A methionine flanked by glutamates marks the binding site on this target, an interleukin from fish of the group Cyprinodontoidei. The binder is a helical miniprotein of 66 residues. All structures and outcomes here are computed, and none comes from an assay.

Target sequence: MIQEFMTALQVIHLQLRLPRDQRAKSDLFQSTWKLCCRDSHKTQVWLCFFTLSLLTSCVSATKIDVQDLQTCLQKDLKGAIEKSNAKLYAPKTEDMTDSCQQKVLFCYMLELMMVFEEEDTEPSKTQCIFNFNRTLLPEKNCPACEIYSLENSKVFYNRLLNILQKINAM

Starting binder, the first running best: MLSKKELIKKIQENPEYGEELKEQLDDEGKEYFNIFLDIVKSKKSEEDKLGRAERLVSFMEKVLSQ

Predicted structure:
Amino acid sequence: MIQEFMTALQVIHLQLRLPRDQRAKSDLFQSTWKLCCRDSHKTQVWLCFFTLSLLTSCVSATKIDVQDLQTCLQKDLKGAIEKSNAKLYAPKTEDMTDSCQQKVLFCYMLELMMVFEEEDTEPSKTQCIFNFNRTLLPEKNCPACEIYSLENSKVFYNRLLNILQKINAM
Amino acid sequence: MLSKKELIKKIQENPEYGEELKEQLDDEGKEYFNIFLDIVKSKKSEEDKLGRAERLVSFMEKVLSQ
Repeated sequence: MIQEFMTALQVIHLQLRLPRDQRAKSDLFQSTWKLCCRDSHKTQVWLCFFTLSLLTSCVSATKIDVQDLQTCLQKDLKGAIEKSNAKLYAPKTEDMTDSCQQKVLFCYMLELMMVFEEEDTEPSKTQCIFNFNRTLLPEKNCPACEIYSLENSKVFYNRLLNILQKINAM
Repeated sequence: MLSKKELIKKIQENPEYGEELKEQLDDEGKEYFNIFLDIVKSKKSEEDKLGRAERLVSFMEKVLSQ
């Protein structure tokens, strides 16, 4: 029975990661992609652009861009979040150290993703949350999400906005 | 079929069992399983751990089945 649960997770992962249709990533996509890569002159410009982008990323501290997330929350998701009767772990801005920003954001995204799946919220409205979560690299030496206070959905939503405002101001 | 409560308790009692299960998962599955292990190993009450662990397992089943 534990074996059945873990086996089910493994089978689902294998089916998702092993598309029966390696050709569904069609030869057309690869051919089109290769045609879009121009000859050496554009390749040199592209390489210069890539190296400049890499240098900028390596030199400057990367700021997490949360503008699209904030817009999505306020435009599409506020009502869905505040309707939840769940108690949610809600880090405060004072709880967020500079070294744990992505972990704090991950804690918020995890709670939201669970709420949306529990409530069957329309996927077209929640895609921004799942997409933002994919960009996160939660830090390994940061507290677990469960260390923070449990709050109702309205406090949770307001604290999330405060977190995003703090990140934008940094 | 082992219930979610029984799974959680078995992993709490046998940490090596949890690590063996984790090693059989791909990288994505390992990420979710690490979160599950953190909940199970936390110092919260058993009721709080069980409730949150069950929520996470239900989420994983829905997301991974899509």

## Design 1

What would you predict L25F does to target engagement?

Result: Probably little, so the running best stands. In a binder loop, Leu25 rests against target Gln10, whereas the larger Phe25 meets target Leu9. Binder Asp26 also loses its salt bridge to target Arg17, which may offset the new hydrophobic contact.

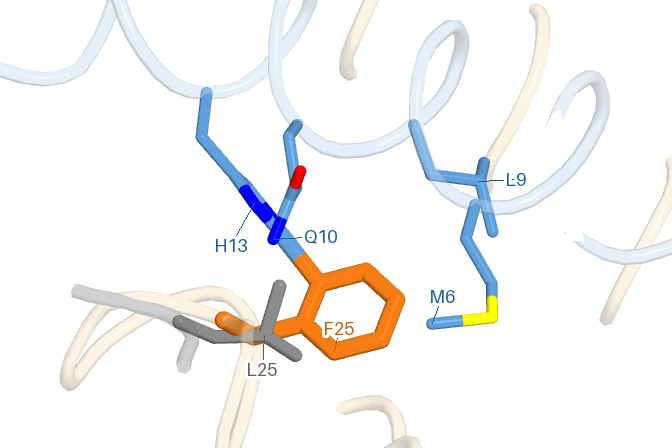
L25F near target Leu9, Gln10 and His13, with the old side chain gray, the new one orange and target residues blue. Each close-up shows one of several predicted models, with close polar atoms joined by dashes; the text counts only contacts that most of the models share.

## Design 2

Do L25F and R52K together bring a gain in affinity?

Result: Yes, predicted affinity improves, and both swaps enter the running best. Phe25 now touches target His13 as well as Leu9. On binder helix 4, Lys52 keeps arginine's contact with target Tyr89 and salt bridge to Glu111, gives up Glu146, and hydrogen-bonds to the Lys87 backbone. Since L25F alone is neutral, the lysine seems to help here, possibly in concert with the ring.

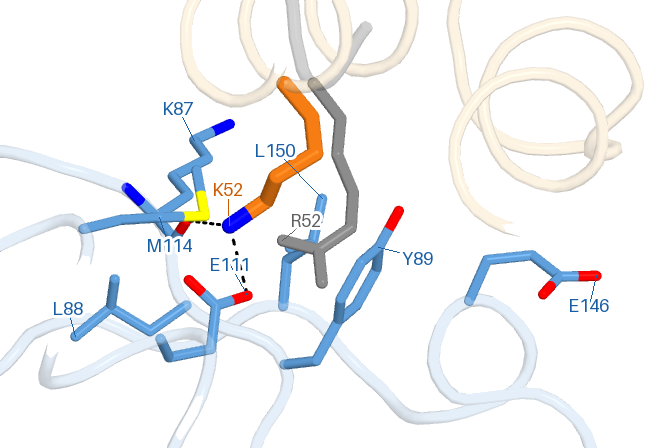
R52K among target Lys87, Tyr89, Glu111 and Glu146.

## Design 3

If you try K44I, what outcome for binding would you anticipate?

Result: A large predicted decline, and the swap is dropped. From a binder loop, Lys44 lies against target Tyr89 and Leu150 and hydrogen-bonds to the backbones of Glu146 and Tyr148. The variant cannot be placed reliably on the target. An isoleucine side chain makes no hydrogen bonds, and this version of the binder may depend on them.

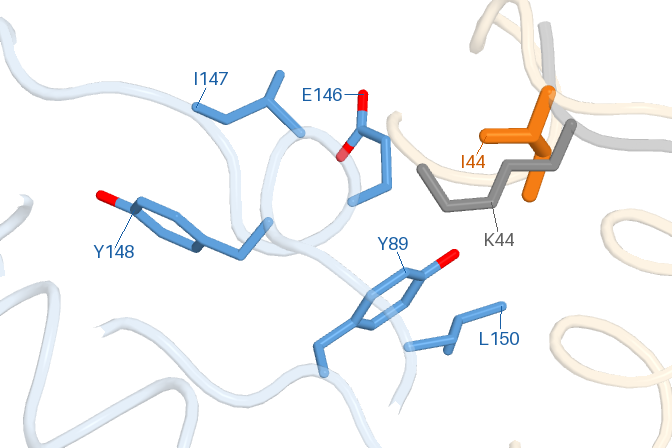
K44I beside target Tyr89, Glu146, Tyr148 and Leu150.

## Design 4

What consequence for engagement would you predict from P15Y with K62F?

Result: Probably much weaker engagement, so neither is kept. Pro15, on binder helix 2, has no consistent target contact, while Lys62 on helix 4 hydrogen-bonds to the backbone of target Glu117. A phenylalanine ring cannot supply that bond, but with two swaps and no dependable model of the complex, the cause stays open.

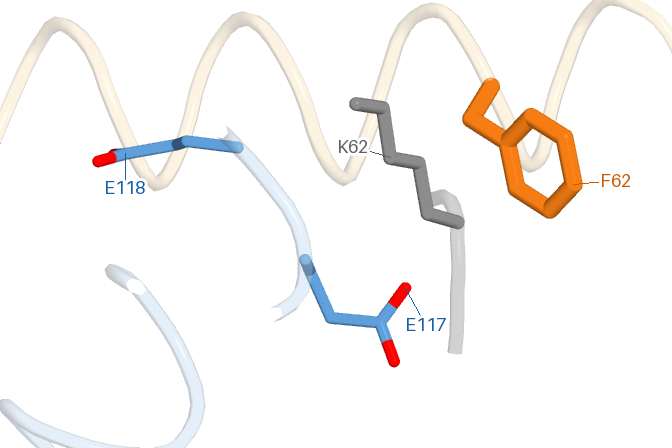
K62F overlaid on the earlier pose, near target Glu117 and Glu118.

## Design 5

Is F59M an affinity-raising swap?

Result: No, it sharply reduces predicted affinity, and Phe59 stays. On binder helix 4, both side chains lie against target Met113, Met114 and Glu117, so the contacts do not explain the loss. Perhaps a flat, rigid ring fits this surface better than a flexible chain.

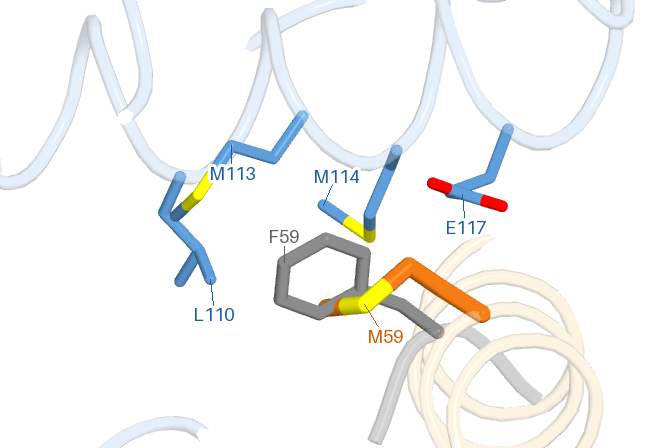
F59M against target Met113, Met114 and Glu117.

## Design 6

If you put K4L into the binder, how would you expect binding to respond?

Result: A predicted improvement, making this the running best. Lys4, on binder helix 1, has no regular partner on the target, whereas Leu4 reaches target Phe5. Leucine suits an aromatic neighbour, and that gain appears to outweigh the lost contact between binder Leu56 and target Met114.

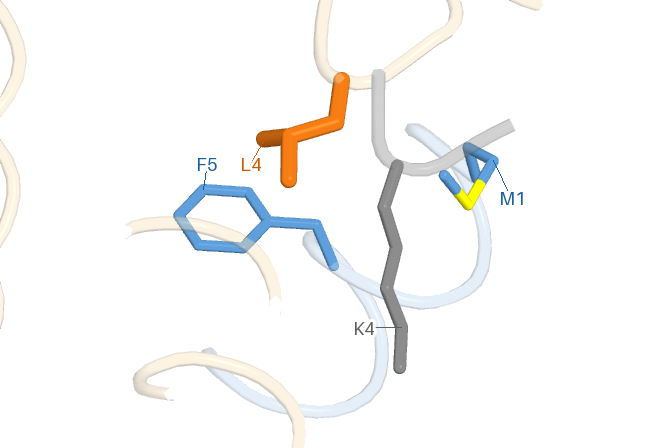
K4L near target Met1 and Phe5.

## Design 7

With binder Leu4 in place, what would you predict for K44I?

Result: Probably far weaker engagement, so the running best is unchanged. Lys44 still holds the backbones of target Glu146 and Tyr148, and the isoleucine variant again has no convincing bound arrangement. The added contact on helix 1 apparently cannot compensate.

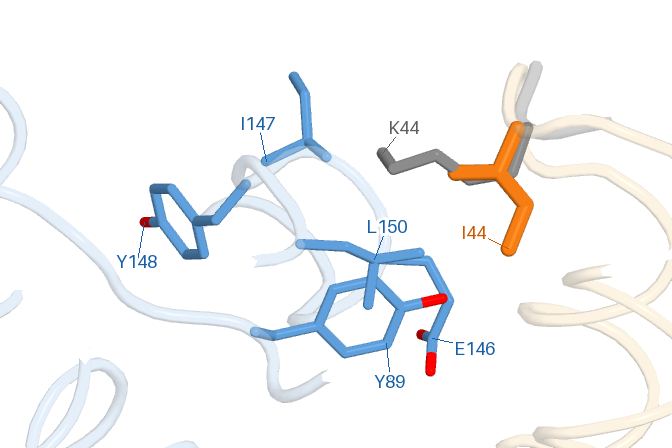
K44I overlaid on the earlier pose, near target Tyr89, Glu146 and Tyr148.

## Design 8

Does pairing R55F with L64N raise affinity?

Result: No, predicted affinity falls steeply, and both are discarded. On binder helix 4, Arg55 forms salt bridges with target Glu111 and Glu118 and a hydrogen bond to the Lys87 backbone. Binder Leu64 touches target Ile12 and Gln15. The variant's placement is uncertain. Losing a positive charge beside glutamates could hurt, as could putting a polar amide beside isoleucine, and this design cannot separate the two.

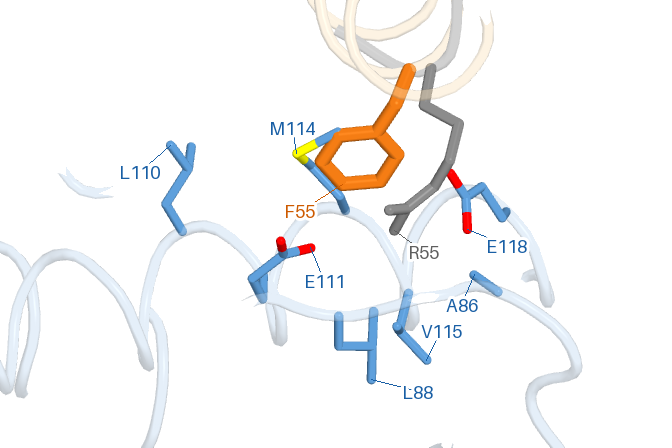
R55F overlaid on the earlier pose, near target Glu111, Met114 and Glu118.

## Design 9

If you try F59W, what do you anticipate for binding?

Result: A severe predicted decline, so Phe59 remains. Its ring covers target Met113, Met114 and Glu117, while tryptophan yields no trustworthy complex. The double ring may be too bulky. As methionine also fares badly, shape seems to matter beyond hydrophobicity.

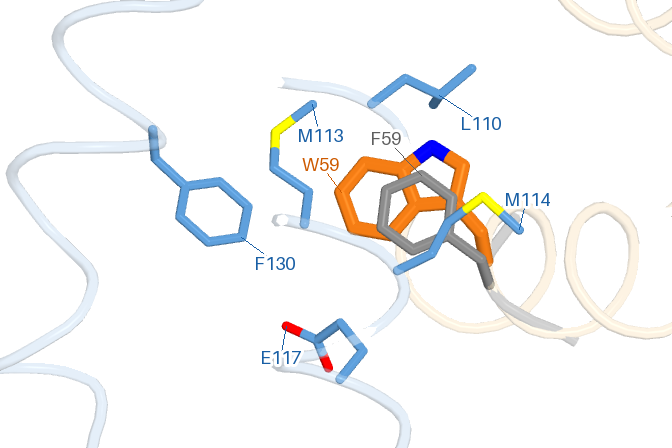
F59W overlaid on the earlier pose, near target Met113, Met114, Glu117 and Phe130.

## Design 10

How would you predict engagement responds to K44I with K52R?

Result: It probably strengthens, and the pair joins the running best. The binder shifts, and the restored Arg52 forms salt bridges with both target Glu111 and Glu146. Ile44 rests on target Glu146 without lysine's backbone hydrogen bonds. Binder Asp48 lets go of target Lys87 and Leu150, and binder Arg55 leaves target Ala86.

K44I fares badly twice alongside Lys52, so its effect depends on position 52. Arginine's broad charged group, spanning two glutamates, may make the Lys44 anchor dispensable.

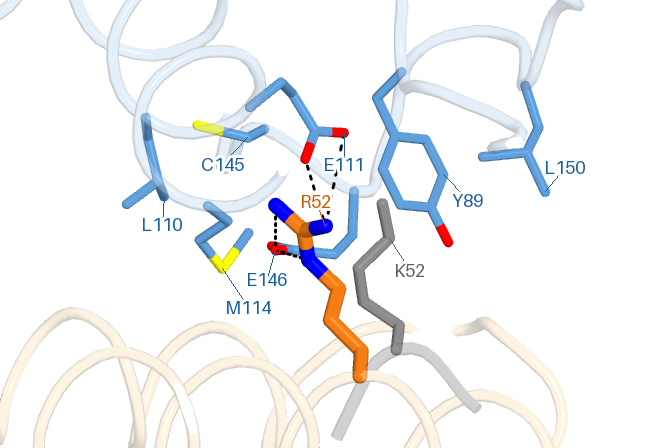
K52R among target Tyr89, Glu111 and Glu146.

## Design 11

Is I35A a gain-of-affinity swap?

Result: Yes, computed affinity improves, and Ala35 is carried forward. On binder helix 3, alanine touches target Phe106 just as isoleucine does, but the binder moves and its Tyr32 gains contact with target Leu110. The smaller side chain may let the helix settle more comfortably on this hydrophobic patch.

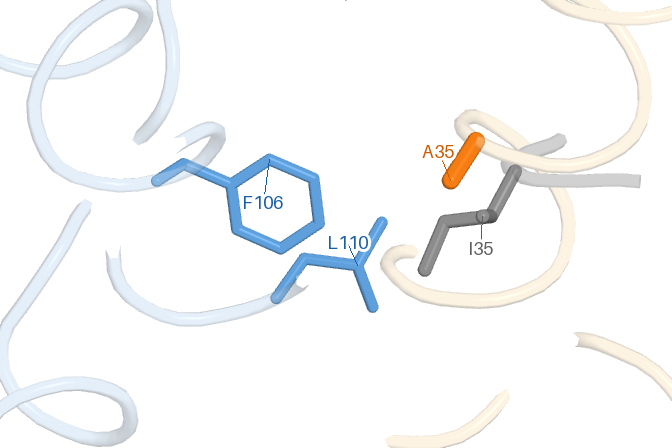
I35A beside target Phe106 and Leu110.

## Design 12

If you combine E31I and A35V, what would you expect of binding?

Result: A predicted decline, and neither is retained. On binder helix 3, Ile31 keeps glutamate's contact with target Pro138 and adds Phe106, while Val35 touches target Leu110 as well as Phe106. The binder repositions: its Tyr32 trades target Leu110 for a hydrogen bond to Asn133, and its Leu56 loses target Met114. The branched side chains may displace better packing, though neither can be blamed alone.

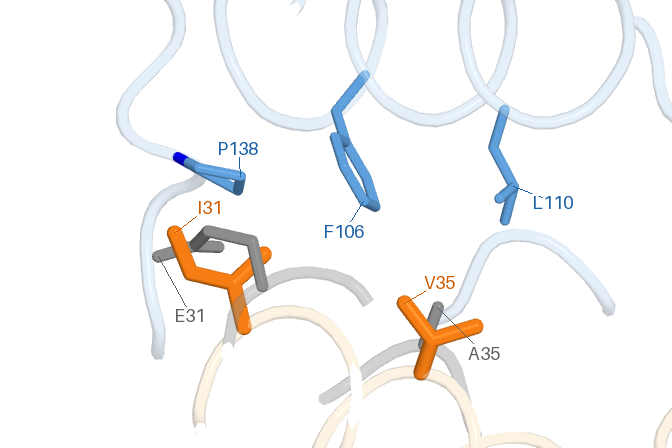
E31I and A35V near target Phe106, Leu110 and Pro138.

## Design 13

What effect on engagement would you predict for D26E with V57F?

Result: Probably none to speak of, and the running best holds. In a binder loop, Asp26 touches target His13 and hydrogen-bonds to it through its own backbone, while Val57 on helix 4 meets target Phe5. Neither replacement keeps a stable contact. As the binder shifts, its Glu28 gains a salt bridge to target Arg134 and its Lys62 bonds to the target's Glu117 backbone, perhaps balancing the losses.

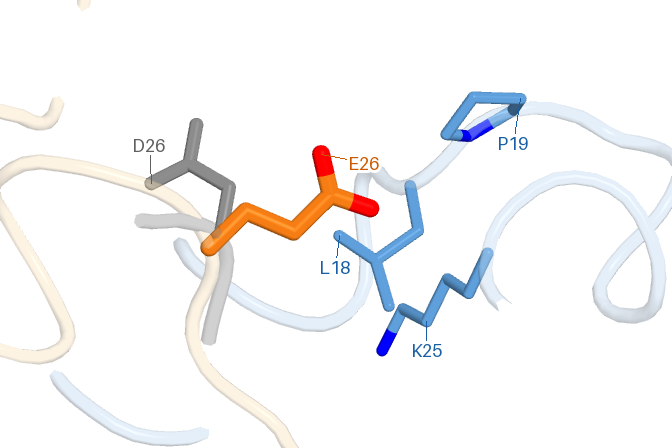
D26E with the old binder overlaid on the new pose, near target Leu18, Pro19 and Lys25.

## Design 14

Does S45P increase affinity?

Result: No, predicted affinity is essentially unchanged, and Ser45 stays. Neither residue makes lasting contact with the target from this binder loop. Although the binder moves, the loop seems to tolerate proline's stiffer backbone.

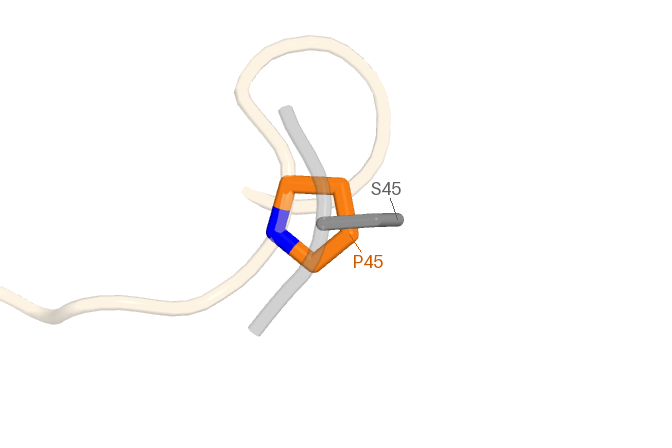
S45P, with no target residue close enough to draw.

## Design 15

If you try L7M with R52L, what outcome would you anticipate?

Result: A large decline in predicted binding, so both are set aside. Leu7 on binder helix 1 touches target Ile2, and binder Arg52 pairs with target Glu111 and Glu146. No reliable complex emerges for the variant. Methionine preserves hydrophobic character, making the lost charge the likelier cause, though this pair alone cannot show it.

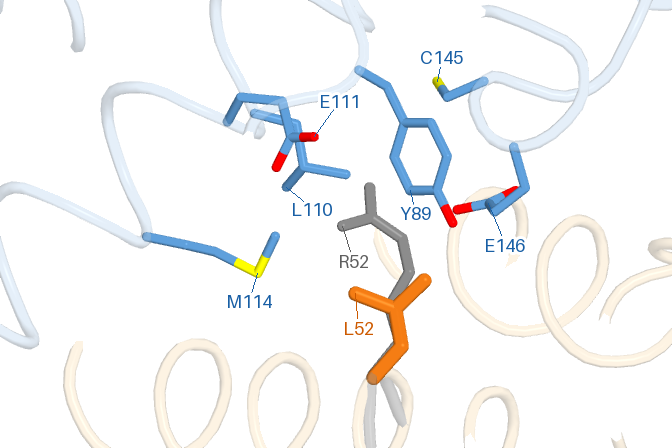
R52L overlaid on the earlier pose, near target Tyr89, Glu111 and Glu146.

## Design 16

What would you predict for engagement with R52L alone?

Result: Probably much weaker engagement, and Arg52 is retained. Leucine cannot form arginine's salt bridges to target Glu111 and Glu146, and the binder again has no well-defined placement. This swap is enough to cause a large loss, suggesting that the acidic patch needs a positive partner.

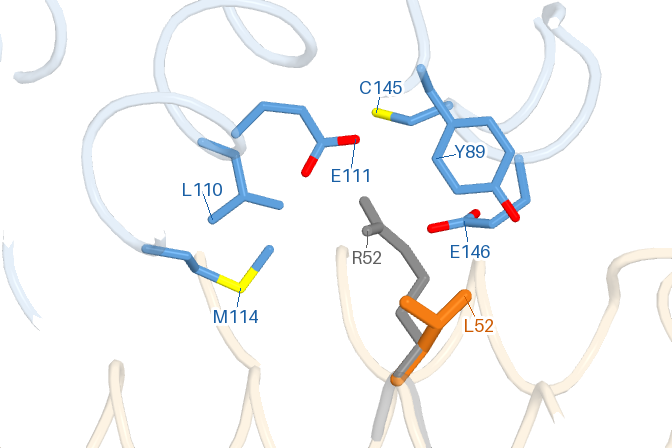
R52L alone, overlaid on the earlier pose beside target Tyr89, Glu111 and Glu146.

## What does this target want from a binder?

The overall best is design 11, which carries K4L, L25F, I35A and K44I, with position 52 back at its starting arginine. It is predicted to bind far better than the starting binder, and its interface is modelled with confidence.

Final sequence: MLSLKELIKKIQENPEYGEELKEQFDDEGKEYFNAFLDIVKSKISEEDKLGRAERLVSFMEKVLSQ

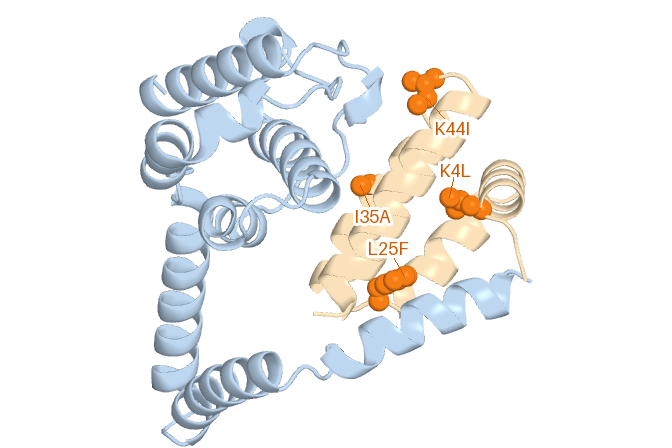
The whole final complex, with the target pale blue, the binder pale orange and side chains that differ from the start as orange spheres.

The predictions favor a binder whose helix 4 offers positive charge and a well-fitted ring. Binder Arg52 pairs with target Glu111 and Glu146, binder Arg55 pairs with target Glu118, and binder Phe59 covers target Met113, Met114, Glu117 and Phe130.

Around that core, they favor a small side chain at binder position 35, facing target Phe106, and leucine at position 4, although its contact with target Phe5 does not persist in the final model. Binder Phe25 fits against target Leu9 and His13 but brings no gain alone. Isoleucine at binder position 44 is favored only alongside Arg52.

The predictions argue against removing the charge at binder position 52, replacing Phe59 with methionine or tryptophan, and combining Ile44 with Lys52. They also disfavor R55F with L64N, P15Y with K62F, and E31I with A35V, each judged only as a pair.